The binder covered a mostly helical surface of a bacterial HEPN domain-containing protein, where charged side chains lay among aliphatic and aromatic ones. The starting design, a 92-residue minibinder, laid two helices across it.

Target sequence: MDLNDLQNKGFIKPFKASTSQIRDRLNLAKRDIKTAKRLLGSDTDWAFSIAYNAVLQAARALMFAKGYRPATGEGQHIAAVRFAEVILGKELGDEIYIFDKMRSKRHRIIYDVSGSVSSQETKSAFEFAVRFVEIVEKNLSAE

Starting binder sequence: SSSSEAAIRRLRGPIFRFLQRILMRADDIADDEDGIRAYYDALDTIADIVIAVRSGASAARRRLLSRRFRALLRASGESGESAEIILDYLDS

Folding the sequences together gives this model.
Amino acid sequence: MDLNDLQNKGFIKPFKASTSQIRDRLNLAKRDIKTAKRLLGSDTDWAFSIAYNAVLQAARALMFAKGYRPATGEGQHIAAVRFAEVILGKELGDEIYIFDKMRSKRHRIIYDVSGSVSSQETKSAFEFAVRFVEIVEKNLSAE
Amino acid sequence: SSSSEAAIRRLRGPIFRFLQRILMRADDIADDEDGIRAYYDALDTIADIVIAVRSGASAARRRLLSRRFRALLRASGESGESAEIILDYLDS
């Protein structure tokens, strides 16, 4: 599967992002990490959800940098996972697997009255979010 | 406490839905400093509300957060059932 396949399926579309738009997405991800950190001791479900959003925003920054943006609709999160898989998956398959697992878990947290993440699971997700944002930032700097 | 647990159970859904709308708007943030600052202020306000609910915040603290949350709603144009449920808690 390549970027043409993702575009033809309506997950992504061409977009000429400015340098400031790309940087703004990375800054949103870093801000999300700071907020998630504040919540680790207070609400694991929220900390997990915001850590996931940091990962999502970093993936969107990668998308902008490669000349794309997500299409609208529910599939935007899956599109971000698939896009990151195309760009990073050859070297970082474990990271893509973790990203997709977080996406699925966050969806369940929103709709599950009794299901929640453990403190350890949330801490692991937070640490992954920090690492993933760094991976994307490094990728964009190596241009 | 059981009072904090009841508040958490009542508010968790509304707060998640409001957070989701804030996060969805992140895709549409203009690349100006005011839009980005508004996003950060919104996220900080919601995080502070979550902490207040979990900790069983005093009436004084809830009134402060009510003022901040109302300012957020005016600035963003957000309204609806989730916002009303959160305000009912903060103003109680």

All structures and binding effects described here were computed, not measured in a laboratory. Each mutant was compared with its parent, the best design up to that point, and all mutations were in the binder.

## Mutant 1: Ile46Lys, Ile51Met

With Ile46Lys and Ile51Met, binding was predicted to be severely compromised. In the parent's second helix, Ile51 lay against target Leu39, while Ile46 had no consistent target contact. The mutant could not be placed reliably on the target, so the cause remained unclear. The parent was kept.

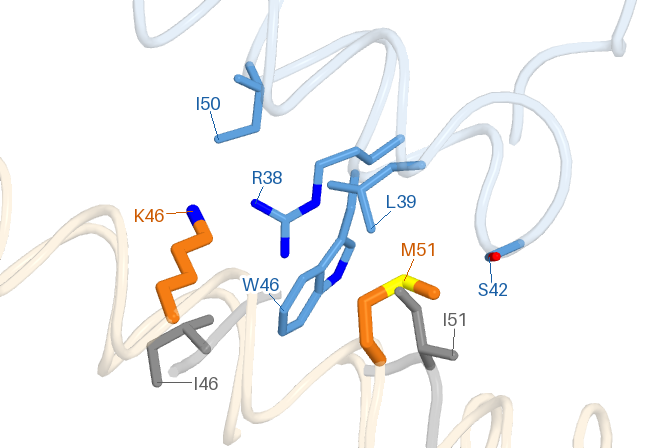
Ile46Lys and Ile51Met near target Leu39, Trp46 and Ile50, with old side chains gray, new ones orange and target residues blue. Dashes in these pictures mark polar contacts in a single prediction; the description keeps to bonds found in a majority of the models.

## Mutant 2: Phe16Met, Asp27Glu, Ile29Val

In this binder, Phe16Met, Asp27Glu and Ile29Val left predicted binding about the same. All lay in the first helix. Met16 retained target Trp46 and Ile109, trading Ser49 and Ile110 for Asp45. Glu27 kept the salt bridge to target Arg60 but lost the one to Arg25, and neither residue at 29 made steady contact. The parent stayed.

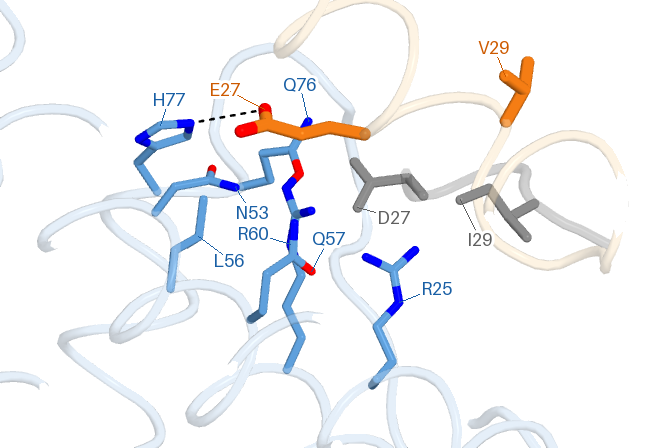
Asp27Glu and Ile29Val near target Arg25, Arg60 and Gln76.

## Mutant 3: Ala26Asp, Leu43Tyr, Arg54Gln

The variant carrying Ala26Asp, Leu43Tyr and Arg54Gln was predicted to bind worse. Asp26 hydrogen-bonded to target Gln76 and His77 instead of Arg25. The bulkier Tyr43 left target Asp32 and Thr35 for Ile50, and neutral Gln54 lost the salt bridge to target Asp43. The binder also shifted, and no single mutation could be blamed. All three were dropped.

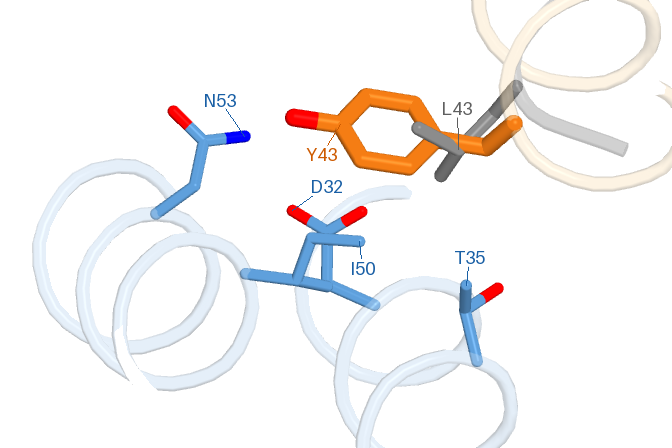
Leu43Tyr among target Asp32, Thr35, Ile50 and Asn53.

## Mutant 4: Leu19Lys

As for Leu19Lys, predicted binding improved. Leu19, in the first helix, had touched target Trp46 and Ile50. Lysine kept the tryptophan contact and formed a salt bridge with target Asp43, plausibly because its hydrocarbon stem and charged tip suited these adjacent partners. The binder also moved, and its Arg12 lost a salt bridge to target Asp45, so the gain may not have been purely local. This mutant became the parent.

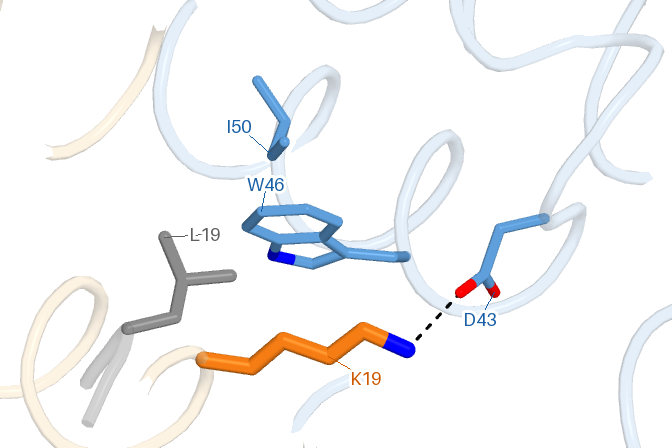
Leu19Lys beside target Asp43, Trp46 and Ile50.

## Mutant 5: Tyr40Phe, Asp44Glu

Making Tyr40Phe and Asp44Glu in the second helix was expected to improve binding. Phe40 gave up a hydrogen bond to the backbone of target Leu28 but rested against Leu28, Arg31 and Asp32. Glu44 kept the salt bridge to target Arg31 and lost a hydrogen bond to Thr35. The contacts did not clearly explain the gain or show which mutation supplied it. Both were carried forward.

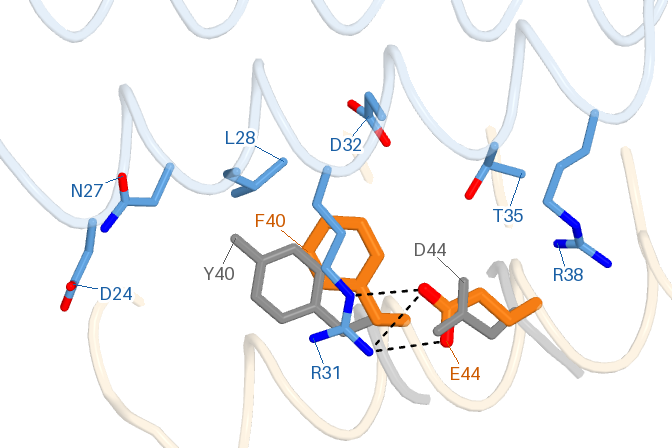
Tyr40Phe and Asp44Glu facing target Leu28, Arg31, Asp32 and Thr35.

## Mutant 6: Ile29Leu

Ile29Leu reduced predicted binding. In this parent, Ile29 touched target Leu28 and made a backbone hydrogen bond to Arg25; leucine held neither. Binder Glu33 also approached the like-charged target Asp24. Isoleucine's branching near the backbone, shared by the valine tolerated earlier, may have helped position the end of the first helix. Ile29 was retained.

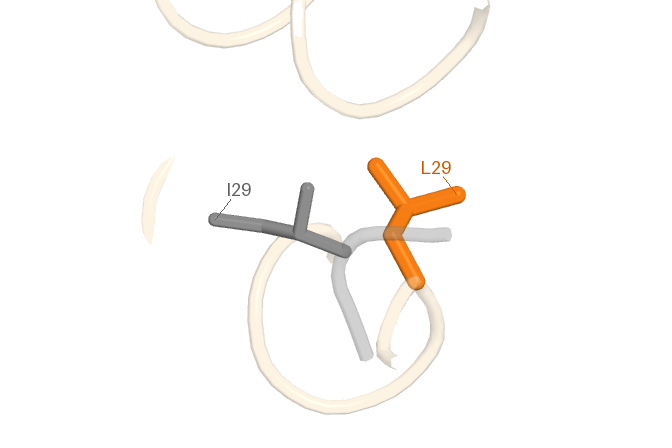
Ile29Leu, with the old binder superimposed on the new pose and no target residue near enough to draw.

## Mutant 7: Met24Asp

The Met24Asp variant was predicted to bind about as well as its parent. Met24, in the first helix, had no stable partner, and aspartate only grazed target Tyr111, so little was gained or lost in this pose. The mutation was set aside.

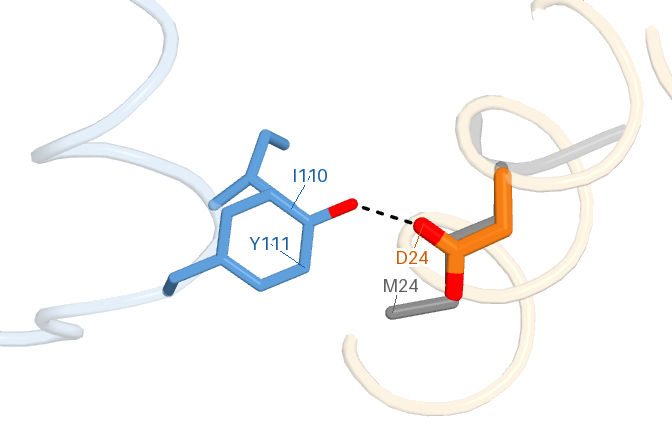
Met24Asp near target Ile110 and Tyr111.

## Mutant 8: Phe16Tyr, Asp31Glu

In the case of Phe16Tyr and Asp31Glu, predicted binding was essentially unaffected. Tyr16 replaced a contact with target Asp112 by a hydrogen bond to the backbone of Ile110. In the binder's loop, Glu31 left target Arg25 and Phe64 to pair with Arg69. These exchanges apparently balanced, and the parent remained.

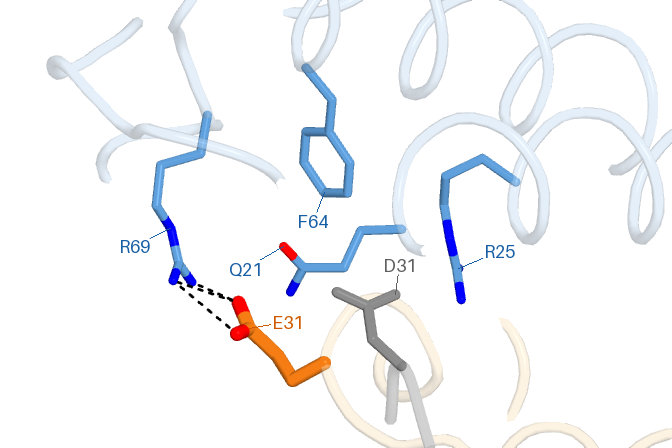
Asp31Glu among target Arg25, Phe64 and Arg69.

## Mutant 9: Leu23Gln, Tyr39Arg, Arg54Tyr

If Leu23Gln, Tyr39Arg and Arg54Tyr were introduced, the model indicated, binding would be greatly weakened. Leu23 had nestled against target Trp46, Ser49 and Ile110, whereas polar Gln23 only hydrogen-bonded to Asn53. Tyr39 had touched target Leu28 and hydrogen-bonded to Asp32; Arg39 found no lasting partner. Tyr54 preserved the contacts with target Ser42, suggesting that the damage came from the other two sites. The mutant was discarded.

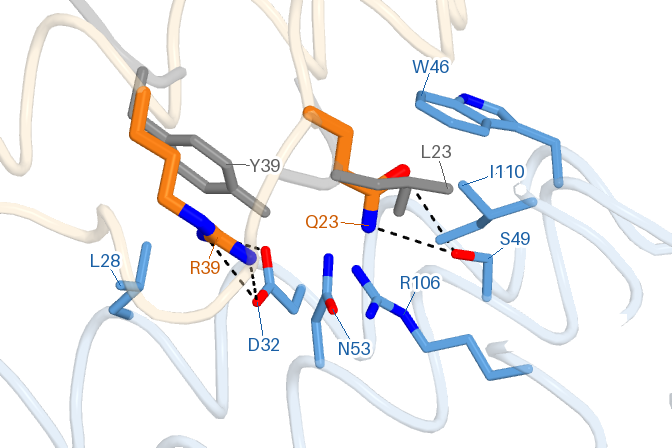
Leu23Gln and Tyr39Arg near target Leu28, Asp32, Trp46, Asn53 and Ile110.

## Mutant 10: Phe40His

In this binder, Phe40His lowered predicted binding. Histidine kept target Leu28, left Arg31 and hydrogen-bonded to Asp32 and Asn53. Meanwhile, binder residues 26, 27 and 29 lost backbone hydrogen bonds to the target. The smaller, polar ring may have seated the binder less well, and Phe40 stayed.

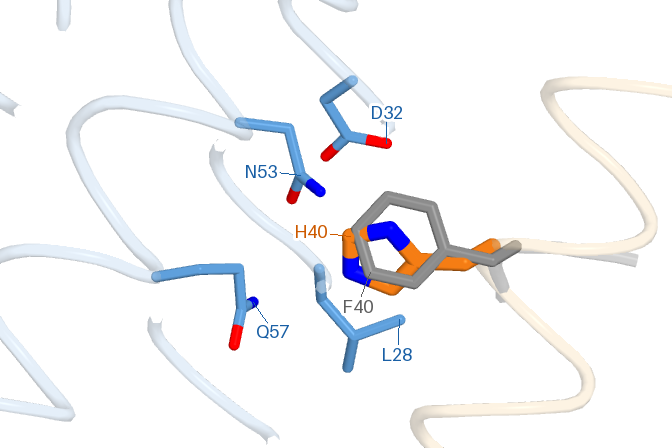
Phe40His near target Leu28, Asp32, Asn53 and Gln57, with the old binder superimposed on the new pose.

## Mutant 11: Leu43Ile

The Leu43Ile variant was expected to bind less well. Leucine had spanned target Thr35, Trp46 and Ile50 from the second helix, but isoleucine missed Thr35, and several contacts at the end of the first helix disappeared. Branching close to the backbone probably fitted this site poorly. The parent was kept.

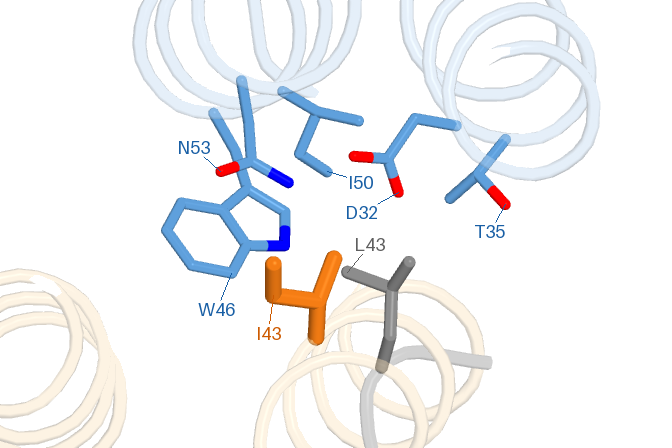
Leu43Ile facing target Thr35, Trp46 and Ile50.

## Mutant 12: Arg54Ser

Turning to Arg54Ser, computed binding hardly changed. Arginine had lain against target Ser42 and hydrogen-bonded to its backbone, while serine merely brushed it. This outlying contact seemed to contribute little, and the parent stood.

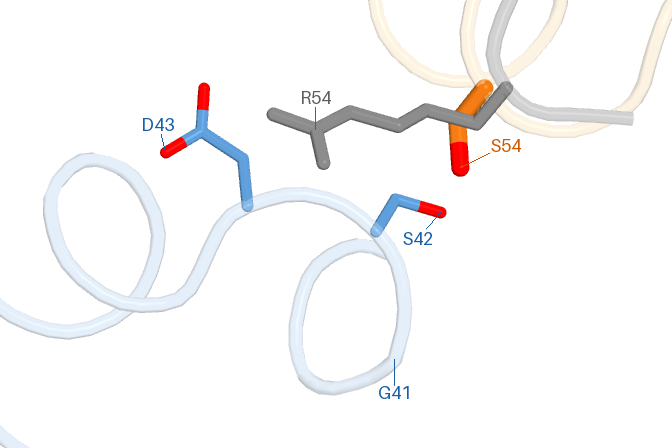
Arg54Ser beside target Gly41, Ser42 and Asp43.

## Mutant 13: Leu43Lys

With Leu43Lys, binding was predicted to improve. Lysine lost leucine's contact with target Thr35 but kept Trp46 and Ile50, adding a salt bridge to Asp32 and a backbone hydrogen bond with Trp46. Isoleucine had also lost Thr35, but without such compensation. A flexible chain ending in a positive charge probably served both the nonpolar patch and the acid beside it. This mutant became the parent.

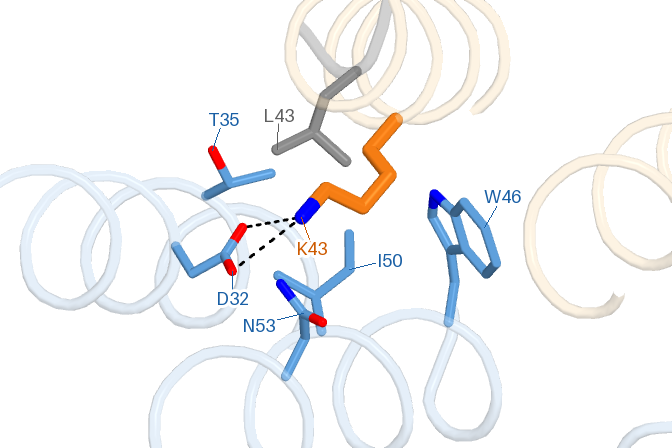
Leu43Lys among target Asp32, Thr35, Trp46 and Ile50.

## Mutant 14: Lys19Leu, Met24Asp, Arg54Ser

Together, Lys19Leu, Met24Asp and Arg54Ser boosted predicted binding. The restored Leu19 kept target Trp46 but surrendered Asp43. The binder shifted, and its Arg12 now formed salt bridges with both target Asp43 and Asp45, perhaps making Lys19 unnecessary. Asp24 paired with target Arg106, whereas methionine had touched Ile110, and Ser54 maintained the contacts with target Ser42.

Met24Asp and Arg54Ser had each been neutral in an earlier parent, and Leu19 had been inferior to lysine, so the gain probably depended on the combination or the changed background. All three were carried forward.

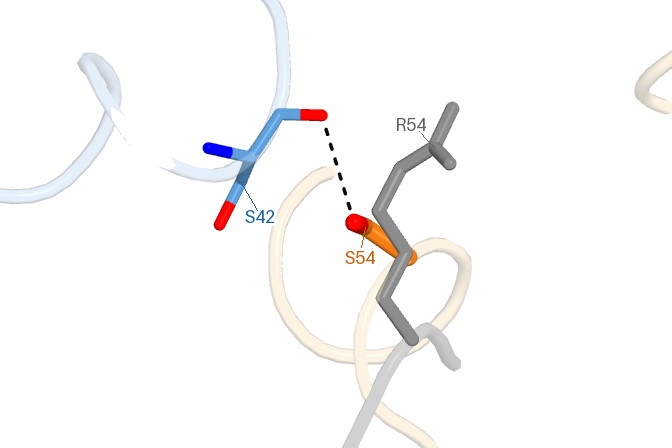
Arg54Ser next to target Ser42.

## Mutant 15: Asp48Phe

The Asp48Phe variant was predicted to bind far worse. Asp48, in the second helix, had formed a salt bridge with target Arg38, which the uncharged ring scarcely reached. Binder Lys43 and Glu44 also lost hold of target Thr35. The charge pair appeared to anchor this helix, and Asp48 was retained.

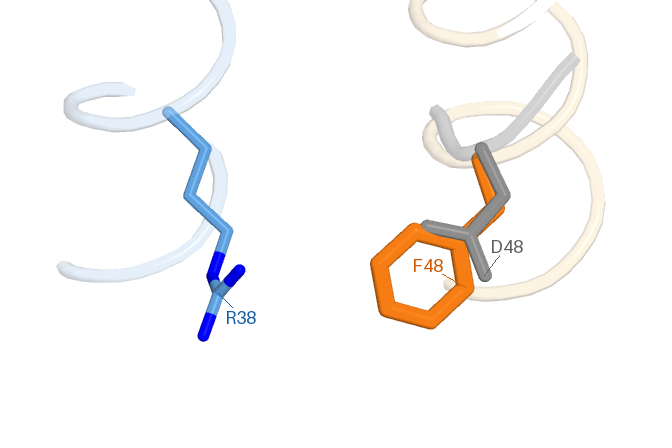
Asp48Phe beside target Arg38.

## Mutant 16: Arg12Leu, Leu19Ile

With regard to Arg12Leu and Leu19Ile, predicted binding suffered badly. Leu12 could not replace the salt bridges to target Asp43 and Asp45 and only skimmed Trp46. Ile19 lost leucine's contact with that tryptophan. The missing charge was a likely cause, but the two effects were not separated. Both mutations were dropped.

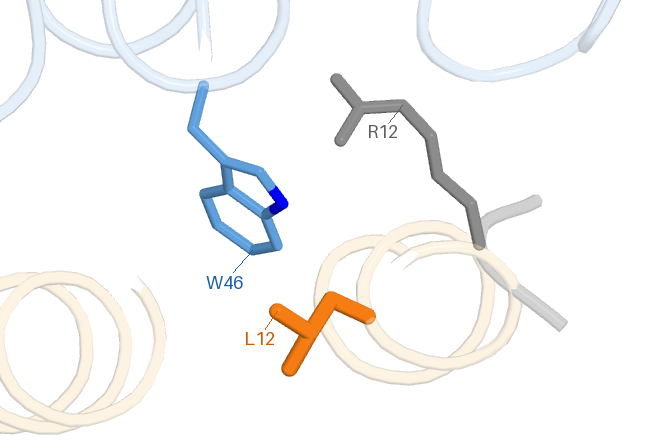
Arg12Leu near target Trp46, with the old binder superimposed on the new pose.

## Mutant 17: Asp27Ala

Introducing Asp27Ala was expected to leave binding nearly untouched. Aspartate had formed salt bridges with target Arg25 and Arg60 and a hydrogen bond with Gln57; alanine made only glancing contact with them. The contacts did not explain this tolerance, although polar bonds can barely repay the cost of displacing water. The parent was kept.

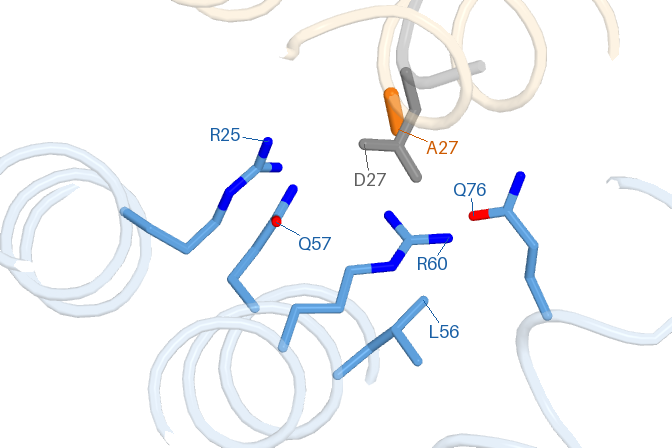
Asp27Ala near target Arg25, Gln57 and Arg60.

## The resulting design

Mutant 14 was the best design, predicted to bind far better than the start and with a confidently modelled interface. It differed from the start by Met24Asp, Tyr40Phe, Leu43Lys, Asp44Glu and Arg54Ser.

Final binder sequence: SSSSEAAIRRLRGPIFRFLQRILDRADDIADDEDGIRAYFDAKETIADIVIAVSSGASAARRRLLSRRFRALLRASGESGESAEIILDYLDS

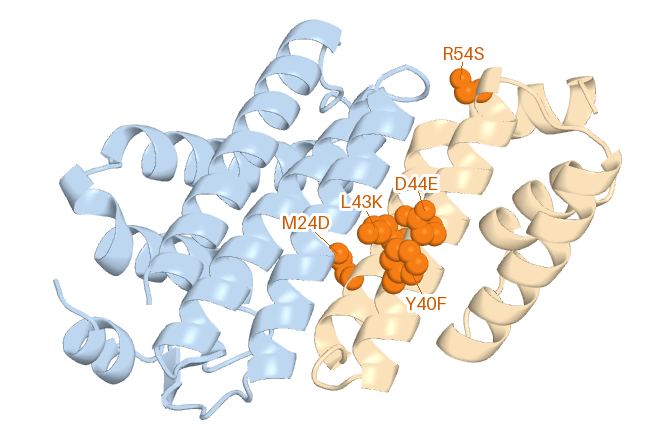
The final complex, with the target pale blue, the binder pale orange and side chains that differ from the start as orange spheres.

The predictions favored nonpolar cover over target Trp46 and Leu39, supplied by binder Phe16, Leu19, Ile46, Val50 and Ile51, and aromatic rings at binder positions 39 and 40 near target Leu28 and Arg31. Around these, they favored complementary charges: binder Lys43 for target Asp32, binder Asp48 for target Arg38 and, less directly tested, binder Arg12 for target Asp43 and Asp45. Binder acids at 24 and 44 also met target arginines, though their separate benefit was not established.

Binder positions 27 and 54 were tolerant, so a modelled contact did not always mean a needed one. The predictions argued against leucine at 29, histidine at 40, isoleucine at 43 and phenylalanine at 48. More tentatively, since these changes came in groups, they discouraged removing the charge at 12 or putting polar or charged residues at 23, 39 and 46.